# Shaping a minibinder for the glutaminase 1 STAS domain

The target is the STAS domain of glutaminase 1 from Bradyrhizobium diazoefficiens. Its site is an exposed strand, flanked by helices and loops, that pairs with the second strand of a 63-residue minibinder.

Target sequence: REILAAHEQEVRIIELVGTLSLSAVDYVSRRLAGRPRPQFVIFDLHRVTSTTRAGARLVAEAFEELAALNVTVVLSGVRRASKEWNTLREWTAELKNVRDFYLLDTAIEWAED

Starting binder: EIFILYRRLKHKGKIYPVLTFVNAKEKDLPKVIDELKKEADNDDIVLLDSKEAPEVFDELFFN

In silico complex, binder last:
């Protein structure tokens, strides 16, 4: 059975784990560039255990660059309890094509709406 | 180092493929995978090598 045999939805889900790094967002951006783009990409950050203020800013900038490819970037699981996570939220809150949700389930429901 | 996993998520009767990017040291990757299996009801997690990851990404995002 193919990995993608049942894939028919408009949403694409990326999960990040461990230390927050721009590398994953860059990976997605580079592969989407010049190609047909999905309407929604969800980045679930629920399992990110570590971030720095500088790392969060770089990742926010990478999300902005991805959103500029006419993709709606959806964030879920963004923590609220530290300056590093506040940096990510503050930078992304100003972006038109970036939305954040507390839970992945809610983000999926919103994107499918 | 970035490791890329493929997993499946069930939500409201639908199955969503998920690409998981793990930023950790290689020695810590088995622990991360074990934690993911414990938290998920689904333990089908596939580690993708450098050739497989772009192929799976392209199938998920462009099909």
């Amino acid at each position: 059975r193919e990995i993608l045999a049942a894939h028919e939805q408009e949403v694409r889900i990326i999960e990040l784990v461990g230390t927050l790094s721009l590398s994953a967002v860059d990976y997605v951006s580079r592969r989407l560039a010049g190609r047909p783009r999905p309407q929604f990409v969800i980045f679930d950050l629920h399992r990110v255990t570590s971030t720095t203020r500088a790392g969060a800013r770089l990742v926010a900038e990478a999300f902005e660059e991805l959103a500029a490819l006419n993709v709606t970037v959806v964030l879920s699981g963004v923590r609220r309890a530290s300056k590093e996570w506040n940096t990510l939220r503050e930078w992304t809150a100003e972006l038109k094509n970036v939305r954040d949700f507390y839970l992945l389930d809610t983000a999926i429901e919103w994107a499918e709406d | 180092e970035i490791f890329i996993l493929y997993r499946r998520l069930k939500h409201k009767g639908k199955i969503y493929p998920v690409l998981t990017f793990v930023n950790a040291k290689e020695k810590d990757l088995p622990k991360v995978i074990d934690e993911l299996k414990k938290e998920a009801d689904n333990d089908d997690i596939v580690l993708l090598d450098s050739k497989e990851a772009p192929e799976v990404f392209d199938e998920l995002f462009f099909n």

None of these binders has been made or assayed; all structures and binding effects are predictions. Each trial makes replacements in the template, the best binder so far.

## Trial 1

What are valine 18 to tryptophan and phenylalanine 57 to isoleucine likely to do to binding? Likely diminish it, so the template stays.

Trp18 reaches beyond target Ile13 to Glu15 and Leu104. Phe57, in the binder's second helix, rests against target Tyr27, Val28, Arg31 and Leu32, whereas the smaller isoleucine keeps only Tyr27. Either replacement could be responsible.

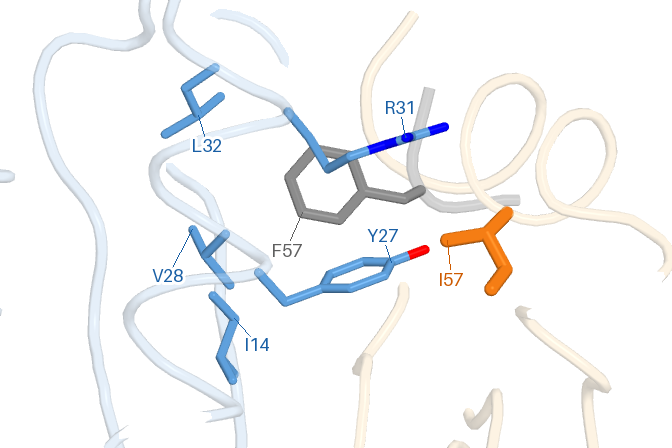
Phenylalanine 57 (gray, old) to isoleucine (orange, new), with target Tyr27, Val28, Arg31 and Leu32 in blue. Dashes in these pictures mark polar contacts in a single prediction; the text follows the consensus of the predictions, so the two can differ.

## Trial 2

Do proline 54 to methionine and phenylalanine 57 to isoleucine strengthen, weaken or preserve binding? They roughly preserve it, by this estimate, and are not kept.

Ile57 has no lasting target contact, but Met54 settles against target Tyr27, which proline only grazes. Methionine may compensate for the missing ring, or tryptophan may explain the setback in trial 1.

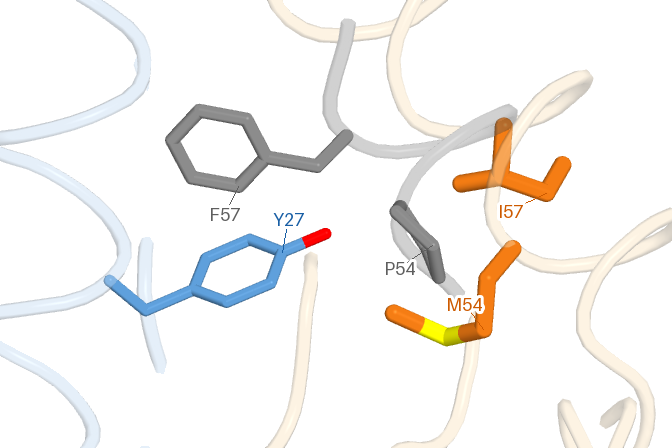
Phenylalanine 57 to isoleucine and proline 54 to methionine near target Tyr27, with the old binder overlaid on the new pose.

## Trial 3

Would isoleucine 15 to threonine with phenylalanine 21 to valine mature affinity? No, the pair erodes predicted affinity and is dropped.

Val21 keeps the backbone hydrogen bonds to target Glu15 and Val17 but loses the ring's contacts with Ile14 and Tyr27. Binder position 15 has little contact either way, so the lost hydrophobic packing is the likelier cause.

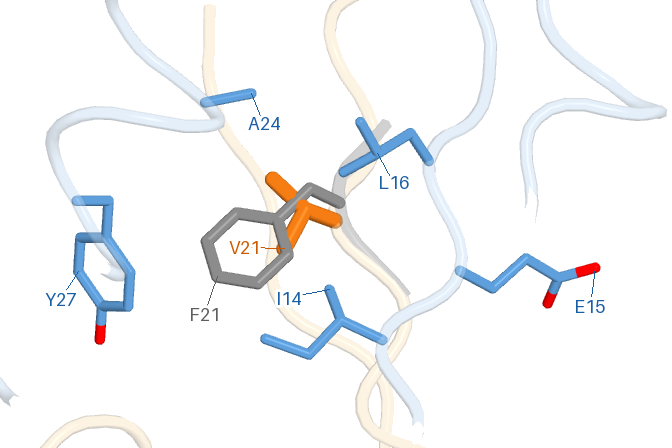
Phenylalanine 21 to valine among target Ile14, Leu16, Ala24 and Tyr27.

## Trial 4

How does glutamate 39 to aspartate stack up against the template? Roughly level in predicted binding, so glutamate stays.

Both acids form a salt bridge from the binder's first helix to target Arg47, suggesting that the pairing tolerates a shorter side chain.

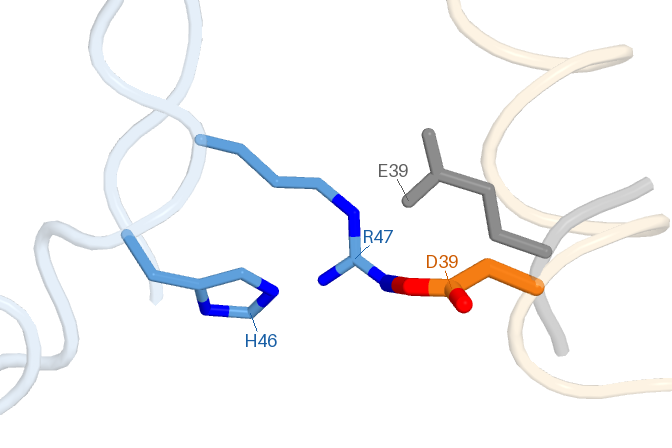
Glutamate 39 to aspartate beside target His46 and Arg47.

## Trial 5

What is the likely effect on binding of proline 17 to threonine, phenylalanine 21 to tyrosine and phenylalanine 57 to tyrosine? Likely next to nothing, and the template stands.

Tyr21 gains hydrogen bonds to target Ser23 but gives up Ile14. On the binder, Tyr57 loses phenylalanine's steady contacts and position 17 remains peripheral. Gains and losses may cancel.

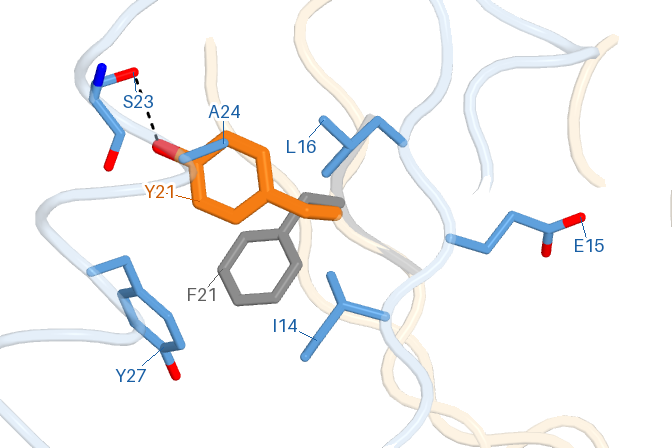
Phenylalanine 21 to tyrosine near target Ile14, Ser23 and Tyr27.

## Trial 6

Is binding strengthened, weakened or preserved by phenylalanine 21 to tyrosine with glutamate 59 to glutamine? Weakened, by this prediction, so neither is kept.

Tyr21 again trades target Ile14 for Ser23, and binder residue 59 makes no stable contact in either form. The contacts do not explain why this trial fares worse than trial 5.

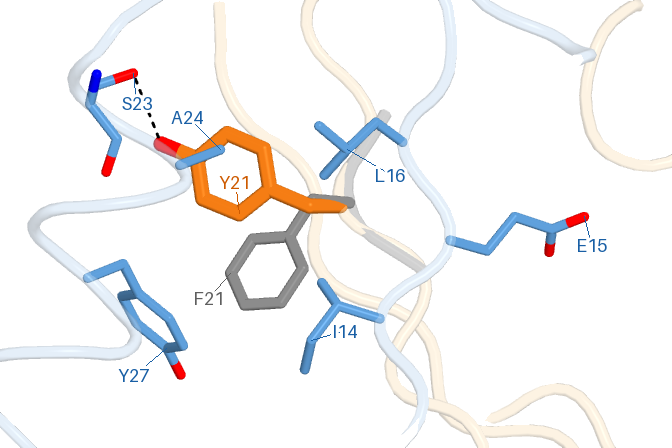
Phenylalanine 21 to tyrosine with target Leu16, Ser23, Ala24 and Tyr27.

## Trial 7

Would alanine 53 to tyrosine count as affinity maturation? No, modelled affinity falls, and alanine stays.

Both side chains only brush target Tyr27, while binder Ile4 loses its contact with that residue. The added bulk may disturb nearby packing without supplying any of its own.

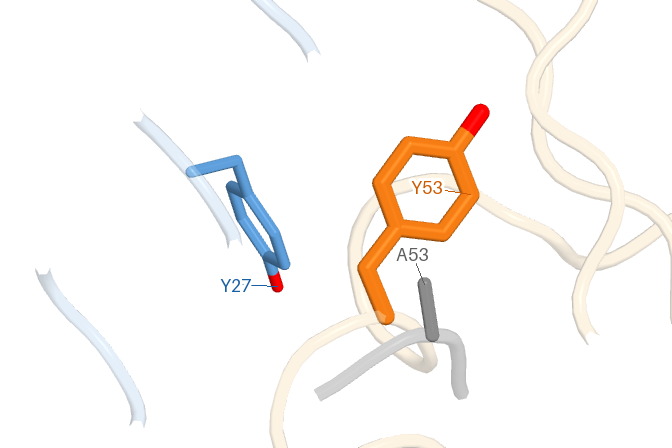
Alanine 53 to tyrosine near target Tyr27.

## Trial 8

How does valine 22 to methionine compare with the template? About level in computed binding, so valine remains.

Both lie against target Val17, and the longer side chain finds no additional partner.

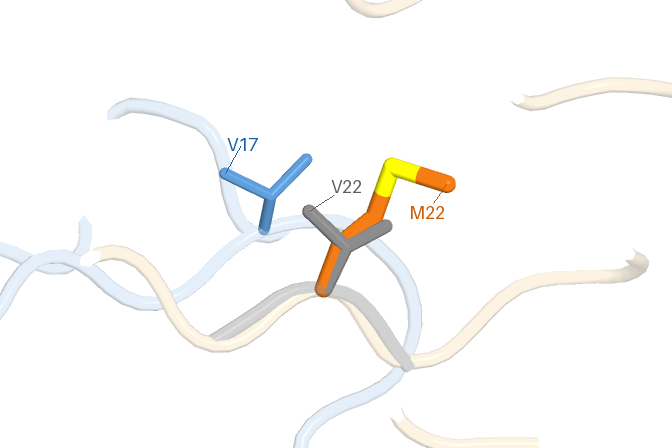
Valine 22 to methionine beside target Val17.

## Trial 9

What are isoleucine 2 to methionine and proline 54 to alanine likely to do to binding? Likely enhance it slightly, and this variant becomes the template.

In the binder's first strand, Ile2 touches only target Ser23, whereas flexible Met2 also reaches Ala24 and Tyr27. Ala54, like proline, only skims target Tyr27 and Arg31. Methionine's wider reach is a plausible cause, though the trial does not isolate it.

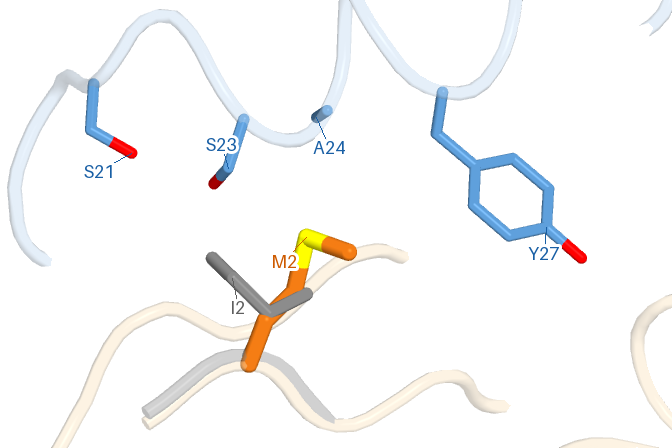
Isoleucine 2 to methionine with target Ser21, Ser23, Ala24 and Tyr27.

## Trial 10

Do methionine 2 to isoleucine, alanine 54 to glutamate and phenylalanine 61 to leucine strengthen, weaken or preserve binding? They weaken it, by this estimate, and are dropped.

Ile2 gives up methionine's packing. Leu61 keeps touching target Arg12 and Pro38, but exchanges Ile14 for Leu32 and loses a backbone hydrogen bond to Arg12. Glu54 gains contacts with target Tyr27 and Arg31, apparently too little to compensate.

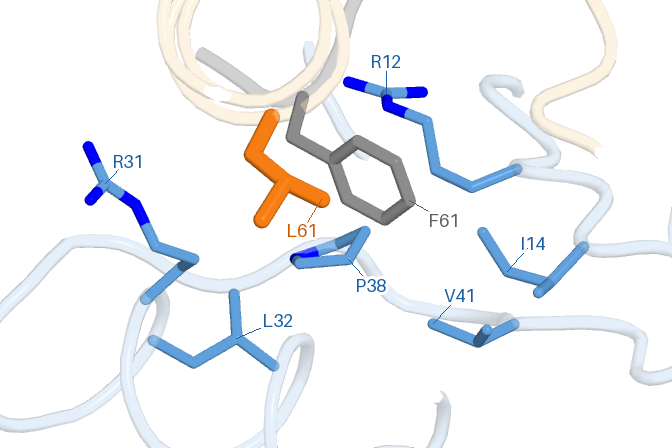
Phenylalanine 61 to leucine among target Arg12, Ile14, Leu32 and Pro38.

## Trial 11

Is histidine 11 to valine an affinity-maturing replacement? Yes, predicted affinity improves, and Val11 joins the template.

Histidine, in the binder's first strand, lies against Asp105, Ile108 and Glu109 of a target helix. Valine keeps the first two, and binder Lys12 gains contact with Asp105. A compact, nonpolar residue that favors strands may suit both the binder's backbone and target Ile108 better.

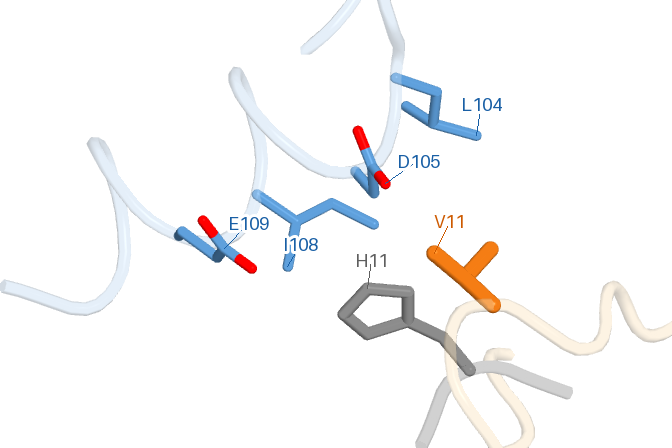
Histidine 11 to valine facing target Leu104, Asp105, Ile108 and Glu109.

## Trial 12

Where does aspartate 58 to glutamate stand against the template? Roughly level in modelled binding, so aspartate stays.

Asp58 forms salt bridges with target Arg31 and Arg35, while glutamate pairs only with Arg35. One bridge may be enough here.

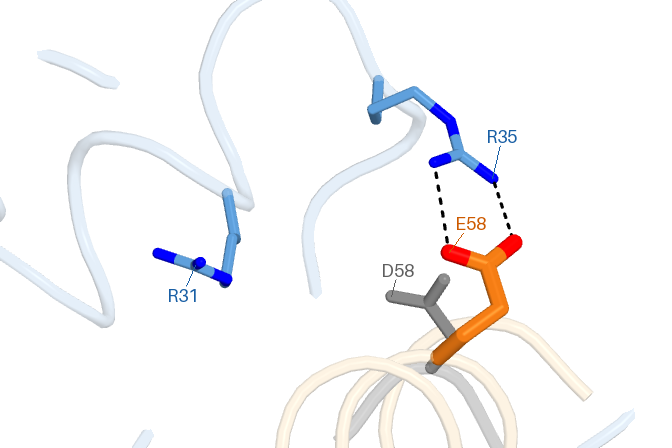
Aspartate 58 to glutamate beside target Arg31 and Arg35.

## Trial 13

How are methionine 2 to leucine and phenylalanine 62 to methionine likely to affect binding? They likely diminish it, and neither is kept.

Leu2 holds target Ser23 and Ala24 but misses Tyr27. Met62 meets the same target residues as phenylalanine (Leu32, Arg35 and Pro36), though a flexible chain may cover them less well than a flat ring. The two effects cannot be separated.

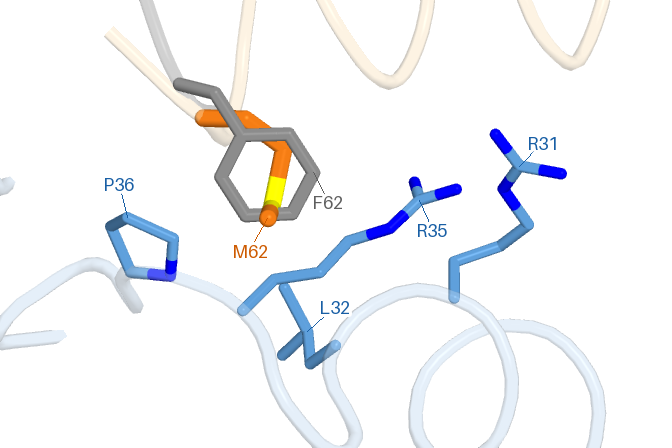
Phenylalanine 62 to methionine near target Leu32, Arg35 and Pro36.

## Trial 14

Is binding strengthened, weakened or preserved by alanine 24 to valine, valine 46 to glutamate and leucine 60 to isoleucine? Strengthened, by this prediction, and all three enter the template.

Glu46 forms a salt bridge with target Arg1 from a loop position where valine has no steady partner. Val24 newly grazes target Gly18, and Ile60 retains the backbone hydrogen bond to target Arg12. Binder Tyr6 and Ile15 also gain contacts with the target's N-terminal loop. Engaging that loop may explain the gain, but no single replacement can be credited.

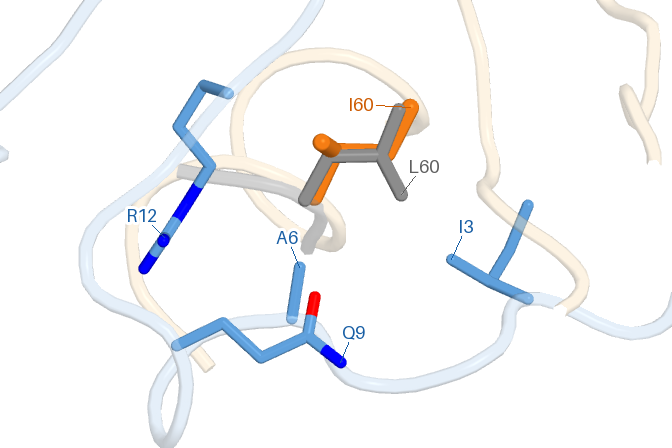
Leucine 60 to isoleucine with target Ile3, Ala6, Gln9 and Arg12.

## Trial 15

Would glutamate 39 to histidine mature affinity? No, computed affinity stays about flat, and glutamate remains.

Histidine still lies against target Arg47, with a hydrogen bond in place of the salt bridge. Together with trial 4, this suggests that a polar partner suffices.

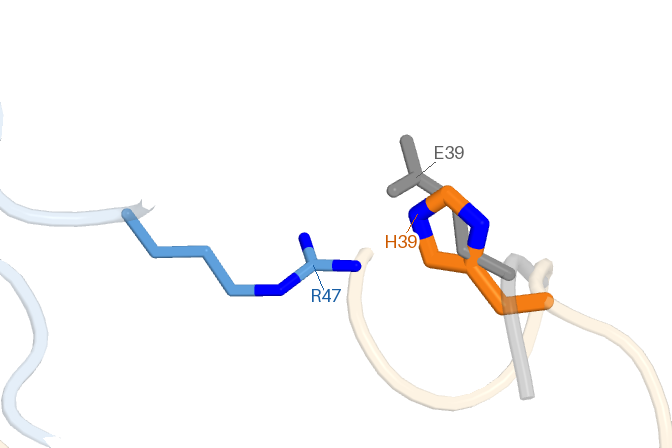
Glutamate 39 to histidine beside target Arg47.

## Trial 16

How does arginine 7 to tyrosine fare against the template? About even in predicted binding, so arginine stays.

Arg7 forms a salt bridge with target Glu15 but sits near the like charge of target Arg47. Tyrosine hydrogen-bonds to Glu15 instead, so the lost attraction and the relieved repulsion may balance.

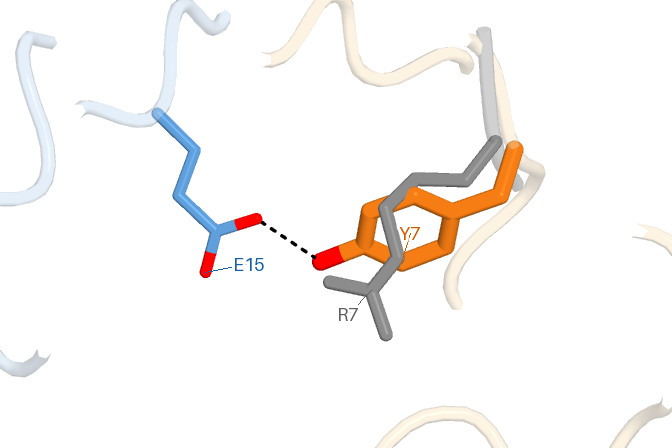
Arginine 7 to tyrosine beside target Glu15.

## Trial 17

What is lysine 14 to glutamine likely to do to binding? Likely very little, and lysine is retained.

Glutamine gives up the salt bridge to target Glu112 and finds no other lasting partner. That bridge seems to contribute little, as is common for charge pairs exposed to water.

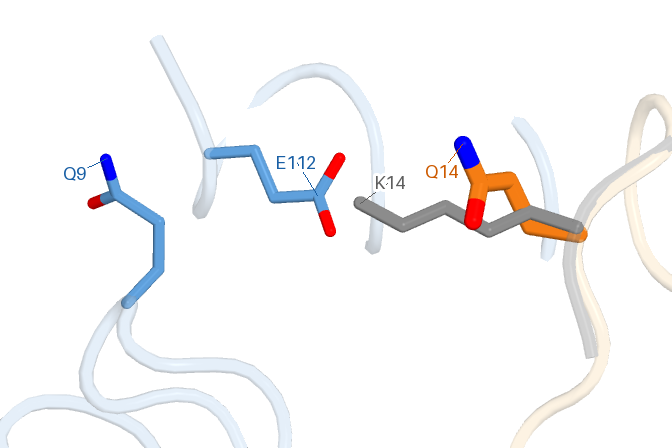
Lysine 14 to glutamine near target Gln9 and Glu112.

## Trial 18

Does glutamate 59 to aspartate strengthen, weaken or preserve binding? It roughly preserves it, by this estimate, and the template stands.

Both acids touch target Ile3, so the extra methylene appears dispensable.

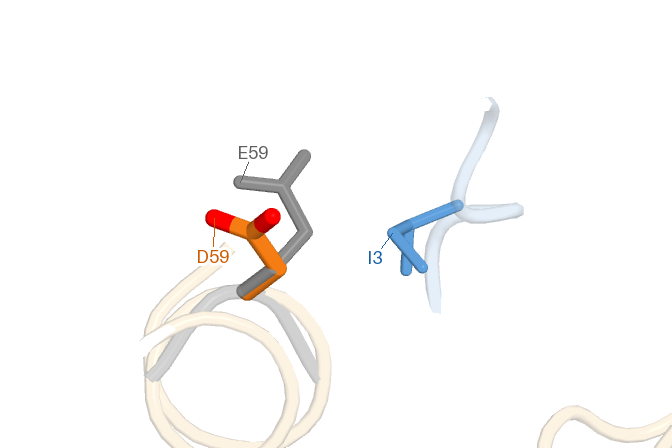
Glutamate 59 to aspartate beside target Ile3.

## The best design

The template from trial 14 is the best overall, with a confidently modelled interface and far better predicted binding than the start. It carries Met2 and Ala54 from trial 9, Val11 from trial 11, and Val24, Glu46 and Ile60 from trial 14.

Final binder: EMFILYRRLKVKGKIYPVLTFVNVKEKDLPKVIDELKKEADNDDIELLDSKEAAEVFDEIFFN

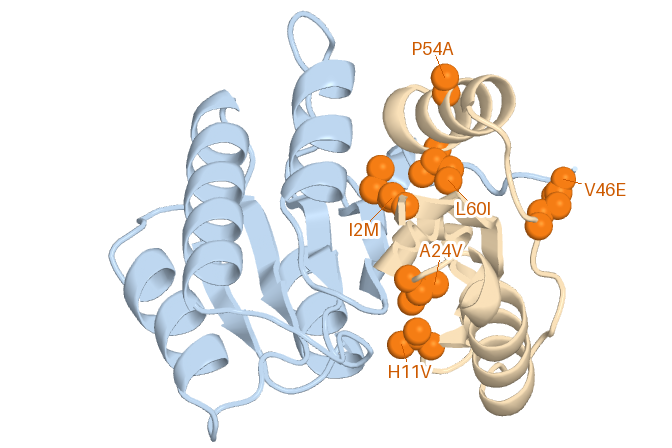
The final complex, with the target pale blue, the binder pale orange and side chains that differ from the start as orange spheres.

## What this target wants from a binder

The predictions favor a binder strand whose residues 19, 21 and 23 pair with the backbone of target Glu15, Val17 and Thr19, with hydrophobic packing alongside. Binder Phe21, Phe57, Phe61 and Phe62 cover the surface around target Ile14, Tyr27 and Leu32. Variants that shrink residue 21, 61 or 62 all fall behind, though always with other replacements present, while Phe57 can sometimes be replaced without cost.

At the edges, the clearest preference is for compact, nonpolar valine at binder position 11, against target Ile108. Methionine at 2, near target Ser23 and Ala24, and glutamate at 46, facing target Arg1, are favored as parts of combinations.

The other polar contacts tried look forgiving. Binder position 39 accepts either acid or histidine, 58 either acid, 7 tyrosine and 14 glutamine, with no predicted gain. The predictions argue against a bulky ring at binder position 53, and possibly at 18, and against trimming the aromatic core.